# Side-chain requirements for a minibinder against a deazaflavin-dependent oxidoreductase

This site on an actinomycete deazaflavin-dependent oxidoreductase, a member of the nitroreductase family, presents prolines and other nonpolar side chains interspersed with basic residues. A binder must cover the nonpolar surface while accommodating the charges and exposed backbone around it. Here a 93-residue minibinder meets the site with two helices. All structures are predictions, and effects on binding are computed from them rather than measured.

Target sequence: MMKPLMPRSLARFNRVVTNRVQGVYAPYLPPFAMIVHRGRRSGREYRTPVTAFRSGGRLIVGLPYGRDADWVRNLLAEGRGGVERLGRVRRIGNPRVLTAADSAELPPPARLATRHMDILVADLED

Starting binder sequence: SKDAETDEQYKALFIILPSYYGPPDGSYKVHKAALAAVDDPNGPEGKAIKAMIAALEDSMRRITIFRAELKVSYPAFRKAWKKRKKANGGKDP

This is the structural model for those sequences.
């Protein structure tokens, strides 16, 4: 398992400062997006800014903080969620984390990225 | 354009850092200032700040390597994607 590209303590630091600003523009400006996910214990809905793109009916999301980030665990536990991009919320299903070993089906830029970070893939529904 | 999807993929991966959840540069500068202000840089607080600075330096170095690899590879990615799309009847593979 690959060491996260960015330390998770950085995510805590940035959550206060950066996520508030990113939340204003991320739903509207590709490649920024918001992942809609539900807390495993709280049952509350959360929105987490990410960088994502669409390829072949799938959403592809880099995981610079690694697969153990809370939003990733929430999405994997529920098996579905949402993505807000281009001003629209779409349902996503079948979330899965790919490594370099699984990367052959990824577009070439994402395949290179698996050398540096885990990649989450989900199916865009509708 | 027929290169628009590849450009979006490149921008998404190239932008992933530092703008993804905030750049390590900002936290790095804050932690460097905090280390300069701590009473005992070799005490527990100073050591924790030093450990975070080291992790941020590693992250910035690895991001630089990733971006350099992506930049060098980008023309080949566009060429390969165009070839796959053409073989798929002009539709995304």

Each variant carries one mutation in the binder and is compared with the reference, the best design up to that point.

## Helix 2 and the target's helical patch

Phe66Tyr adds a hydroxyl to a ring that rests against the target's Leu112, Ala113, His116 and Met117. Predicted binding after this mutation is much weaker. No reliable binding pose emerges, perhaps because this largely nonpolar patch offers the hydroxyl neither room nor a partner.

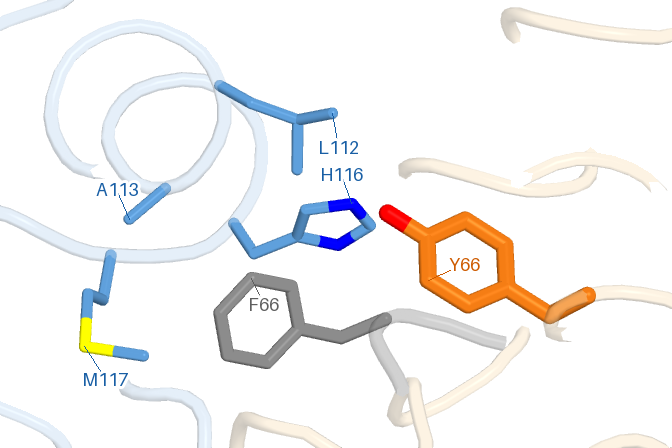
Phe66Tyr laid onto the reference pose beside target Leu112, Ala113, His116 and Met117, with the old side chain gray, the new one orange and target residues blue. These views use one predicted model apiece and draw its polar contacts as dashes; some don't hold up in repeat predictions, and the text doesn't count them.

Arg84Tyr removes a positive charge lying near the target's Arg111. The computed outcome is essentially no change, and the reference stands. Tyr84 makes no persistent contact, and a backbone hydrogen bond from binder Gly22 to target Asn14 disappears. Any relief of repulsion appears small or offset.

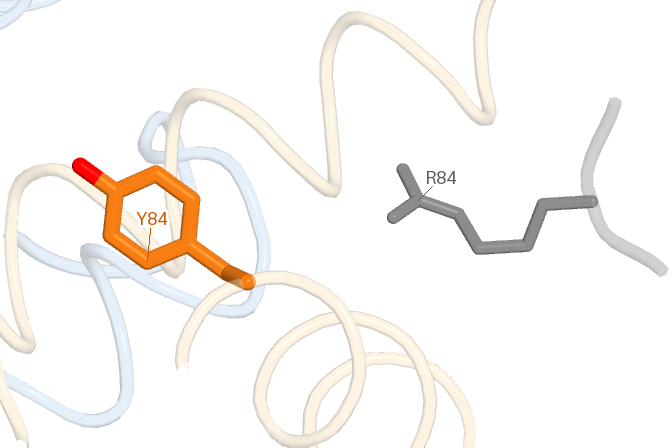
Arg84Tyr, with the old binder laid onto the new pose and no target residue close enough to draw.

## The far end of helix 1

Tyr20Asn shrinks a residue whose backbone hydrogen-bonds to the target's Gln22. The variant behaves in the model as an improved binder and becomes the reference. Asn20 only grazes target Gln22 and Phe32, while binder Tyr74 gains contact with target Pro108. Removing the bulky ring may let the binder settle better overall.

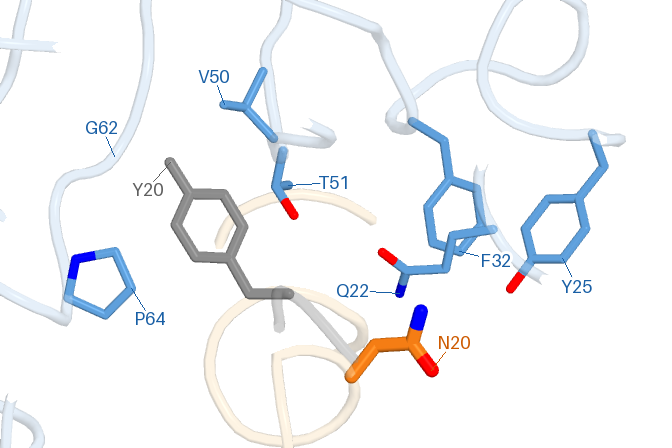
Tyr20Asn among target Gln22, Tyr25, Phe32, Val50, Thr51, Gly62 and Pro64.

Ile15Val shortens a side chain with no consistent target contact in the new reference. The mutation weakens the predicted association. Val15 touches target Pro31, but binder Ile16 loses target Pro31 and Phe32, and binder Leu17 loses target Met117. Despite gains elsewhere, the cost may lie in this rearranged packing.

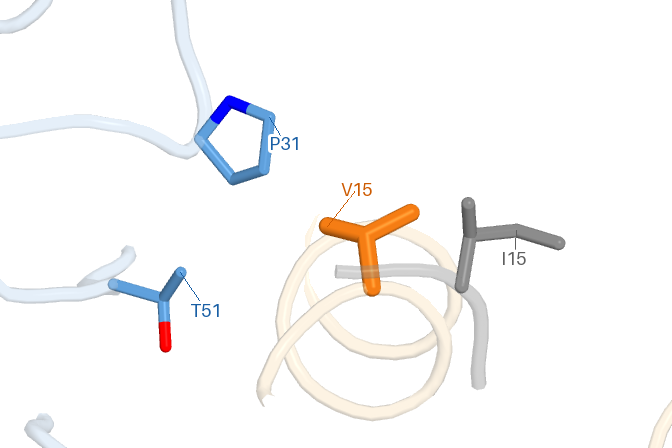
Ile15Val beside target Pro31 and Thr51.

## The nonpolar surface between the binder's helices

Leu70Trp enlarges a residue that contacts the target's Pro109 and Leu112. This variant is expected to show weaker binding than the reference. Trp70 keeps both partners, but the pose shifts and binder Glu8 loses its salt bridge to target Arg85. The indole probably needs more space than the original arrangement allows.

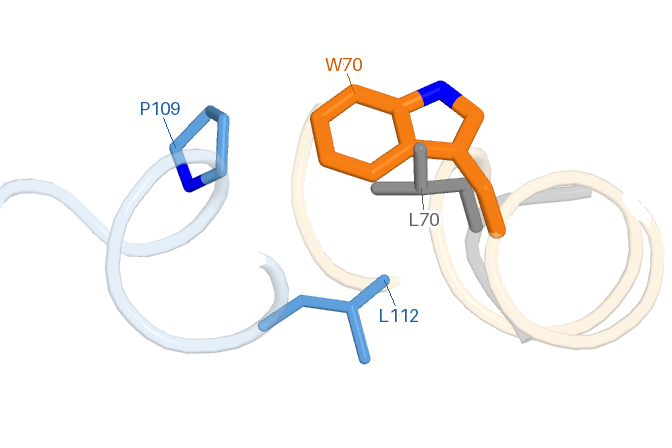
Leu70Trp beside target Pro109 and Leu112.

Gln9Leu replaces an amide side chain lying against the target's Phe53 and Pro107. With this mutation, the binder is predicted to bind less strongly. Leu9 touches target Pro109 instead, and binder Leu13 and Ile16 lose contacts. Glutamine's reach and polar tip may suit this position better than a branched hydrocarbon.

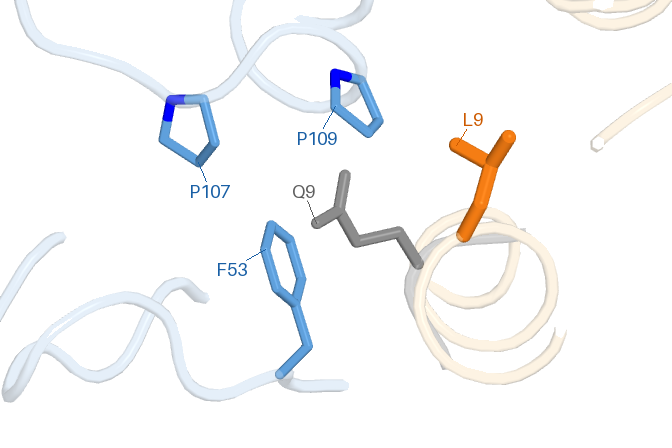
Gln9Leu with target Phe53, Pro107 and Pro109.

Phe66Val removes the ring that covers the target's Leu112, Ala113, His116 and Met117. Modelled binding is much weaker, with no dependable pose. Valine is presumably too short to span the patch. Together with the tyrosine result, this suggests a need for a large ring without a polar tip.

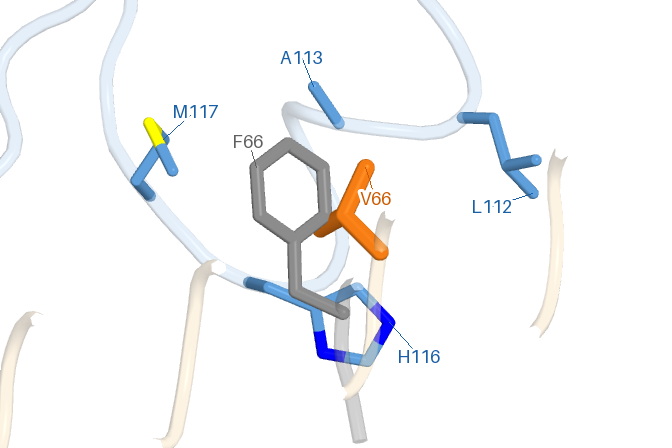
Phe66Val with target Leu112, Ala113, His116 and Met117.

Leu17Tyr introduces a ring where leucine meets the target's Thr51, Pro64 and Met117. The predicted outcome is a decline in binding. Tyr17 contacts target Phe32 instead, the pose shifts, and binder Ala12 and Ile16 leave target Pro31. The ring seems not to fit leucine's niche.

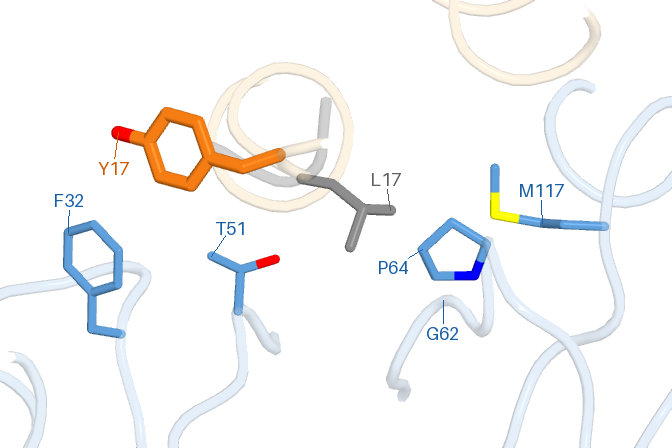
Leu17Tyr among target Phe32, Thr51, Gly62, Pro64 and Met117.

## The flanks of the nonpolar surface

Glu69Arg reverses the charge of a residue that touches the target's Leu112, forms a salt bridge with its Arg115 and hydrogen-bonds to its His116. The variant behaves computationally as a severely compromised binder, and no credible pose is found. Arginine likely turns the attraction to target Arg115 into repulsion.

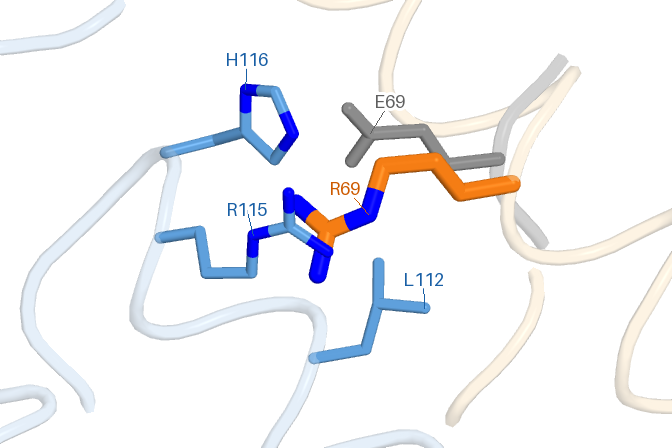
Glu69Arg laid onto the reference pose beside target Leu112, Arg115 and His116.

Ala12Glu places a carboxylate where a methyl group meets the target's Pro31. The mutation greatly weakens the predicted association and leaves the pose uncertain. Glutamate would probably crowd this close approach and bury a charge against nonpolar surface.

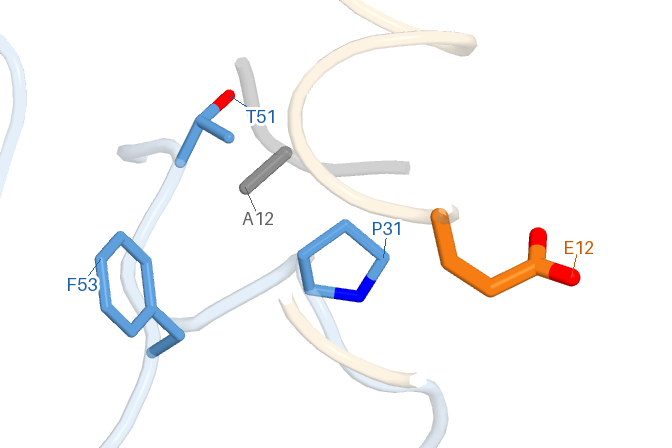
Ala12Glu laid onto the reference pose beside target Pro31, Thr51 and Phe53.

Ser73Glu lengthens and charges a residue that only brushes the target's Leu112. This variant is expected to bind much more strongly, and it becomes the reference. Glu73 now lies against Leu112, plausibly with a favorable attraction to nearby target Arg115. In helix 1, binder Glu5 and Gln9 gain hydrogen bonds to the backbone of target Gly56 and Arg54, respectively, although binder Glu8 loses its salt bridge. The benefit may therefore involve both helices.

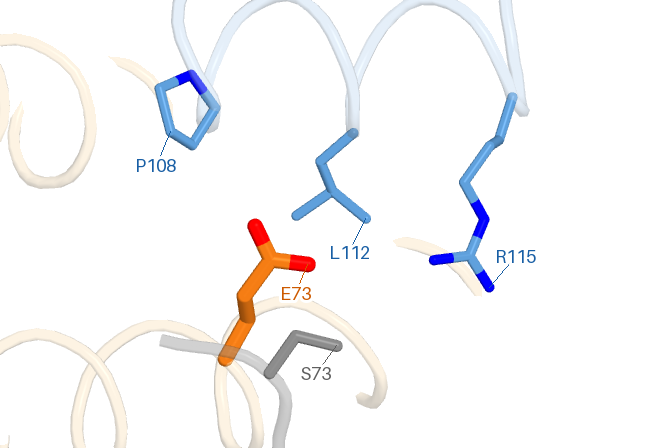
Ser73Glu with target Pro108, Leu112 and Arg115.

## The two ends of helix 1

Gln9Asn shortens a side chain that now contacts the target's Phe53, Pro107 and Pro109 and hydrogen-bonds to the backbone of its Arg54. So mutated, the binder is predicted to bind far less strongly. Asn9 holds no stable contact and the pose shifts. Since leucine also fares worse here, glutamine's length and amide seem to matter together.

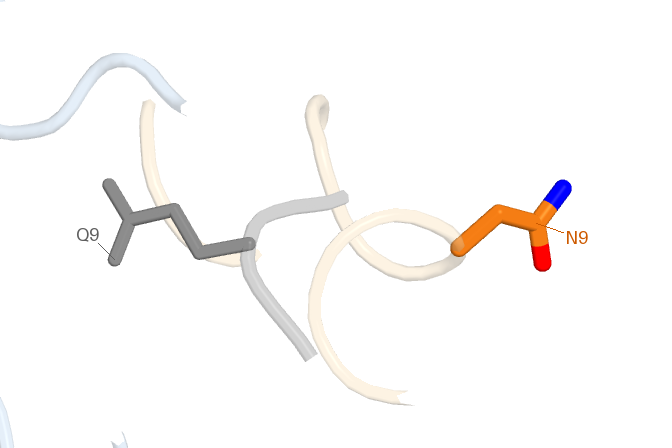
Gln9Asn, with the old binder laid onto the new pose and no target residue within drawing range.

Pro24Ala removes a ring that touches the target's Met6 and Leu10. Predicted binding is stronger, and the mutation is carried forward. Ala24 keeps only Met6, but binder Ile16, Ser19 and Asn20 gain contacts with target Pro31, Phe32 and Met6, respectively. Releasing proline's backbone constraint may help this segment lie against the target.

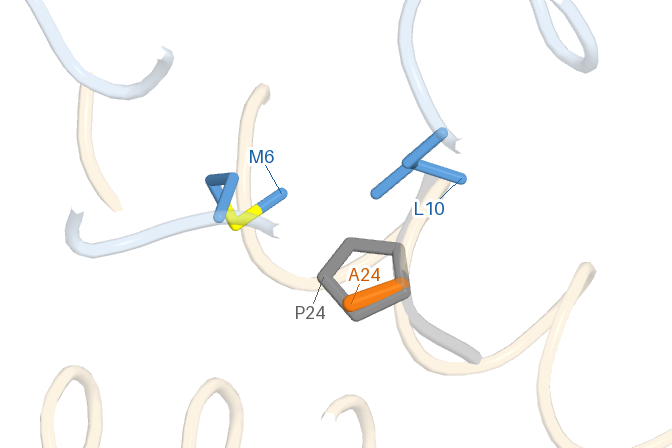
Pro24Ala beside target Met6 and Leu10.

Glu5Ile replaces a residue that forms a salt bridge with the target's Arg54, touches its Ser55 and hydrogen-bonds to its Gly56 backbone. The computed outcome is a steep decline. Ile5 contacts target Pro109 in a shifted pose, and binder Gln9 loses its hydrogen bond. The carboxylate apparently fixes this end of the helix in place.

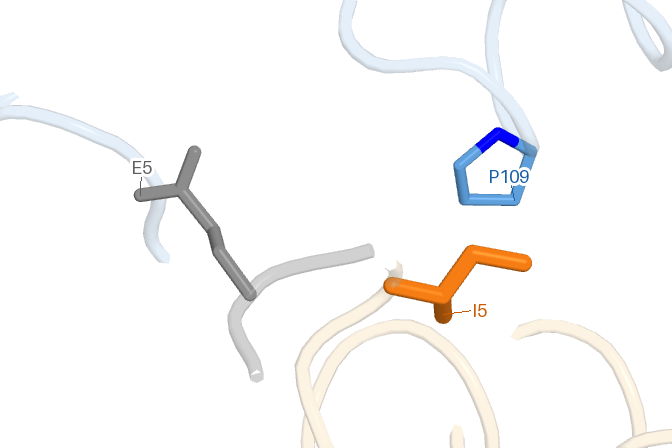
Glu5Ile near target Pro109, with the old binder laid onto the new pose.

## The middle of helix 2

Arg62Pro replaces a residue that hydrogen-bonds to the backbone of the target's Lys3, Pro4 and His116 and lies against its Leu5. The variant behaves in the model as a far poorer binder, without a well-defined pose. Proline cannot donate these bonds and may also distort the helix; the two effects cannot be separated here.

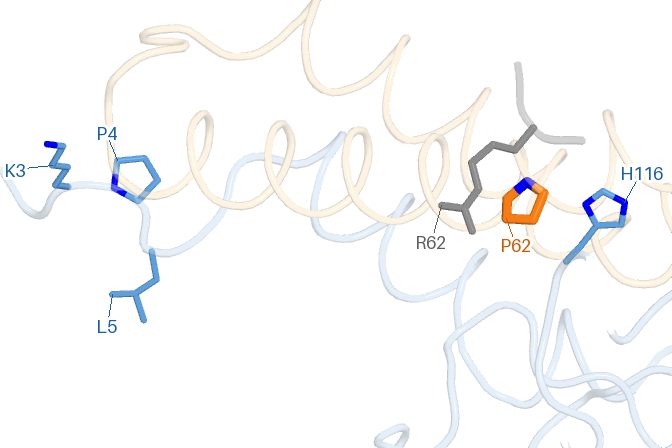
Arg62Pro with target Lys3, Pro4, Leu5 and His116.

Leu70Thr puts a smaller, polar residue where leucine contacts the target's Leu112. The mutation sharply weakens the predicted association. Thr70 scarcely reaches Leu112, and binder Thr6 and Gln9 lose interactions, although binder Glu8 regains its salt bridge. With the tryptophan result, this points to a preference for a medium-sized nonpolar side chain.

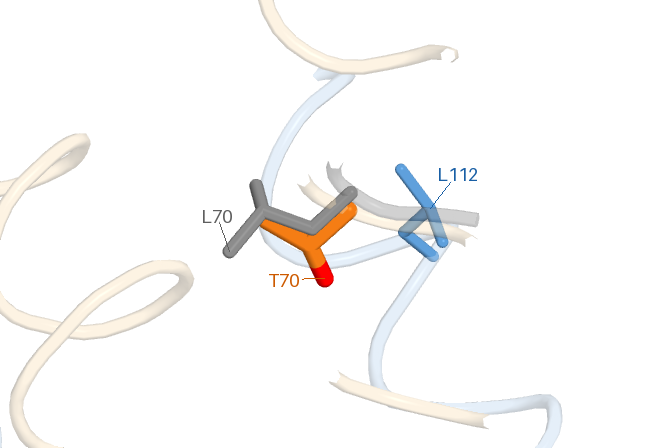
Leu70Thr beside target Leu112.

## What the site asks of a binder

The best design carries Tyr20Asn, Ser73Glu and Pro24Ala. It has a confidently modelled interface and is predicted to bind much more strongly than the starting binder.

Final binder sequence: SKDAETDEQYKALFIILPSNYGPADGSYKVHKAALAAVDDPNGPEGKAIKAMIAALEDSMRRITIFRAELKVEYPAFRKAWKKRKKANGGKDP

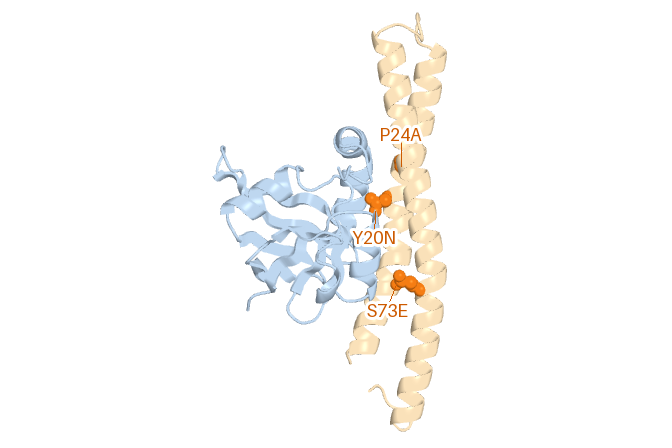
The final complex, with the target pale blue, the binder pale orange and the side chains that differ from the start as orange spheres.

On helix 2, the predictions favor phenylalanine at binder position 66 and leucine at 70 to cover the patch around target Leu112. Beside them, they favor glutamates at 69 and 73, both of which form salt bridges with target Arg115 in the final model. Binder Arg62 links the target's N-terminal backbone to that of its His116.

On helix 1, they favor binder Glu5 and Gln9 for polar bonds to the target's Arg54–Gly56 segment, a small side chain at 12 against target Pro31, isoleucine at 15 and leucine at 17. Asparagine is preferred to tyrosine at 20, and alanine to proline at 24.

The predictions argue against larger rings at binder positions 17 and 70, smaller side chains at 9, 15, 66 and 70, and a hydroxyl on the ring at 66. They also disfavor glutamate at 12, positive charge at 69, proline at 62, and hydrocarbons in place of the polar groups at 5 and 9.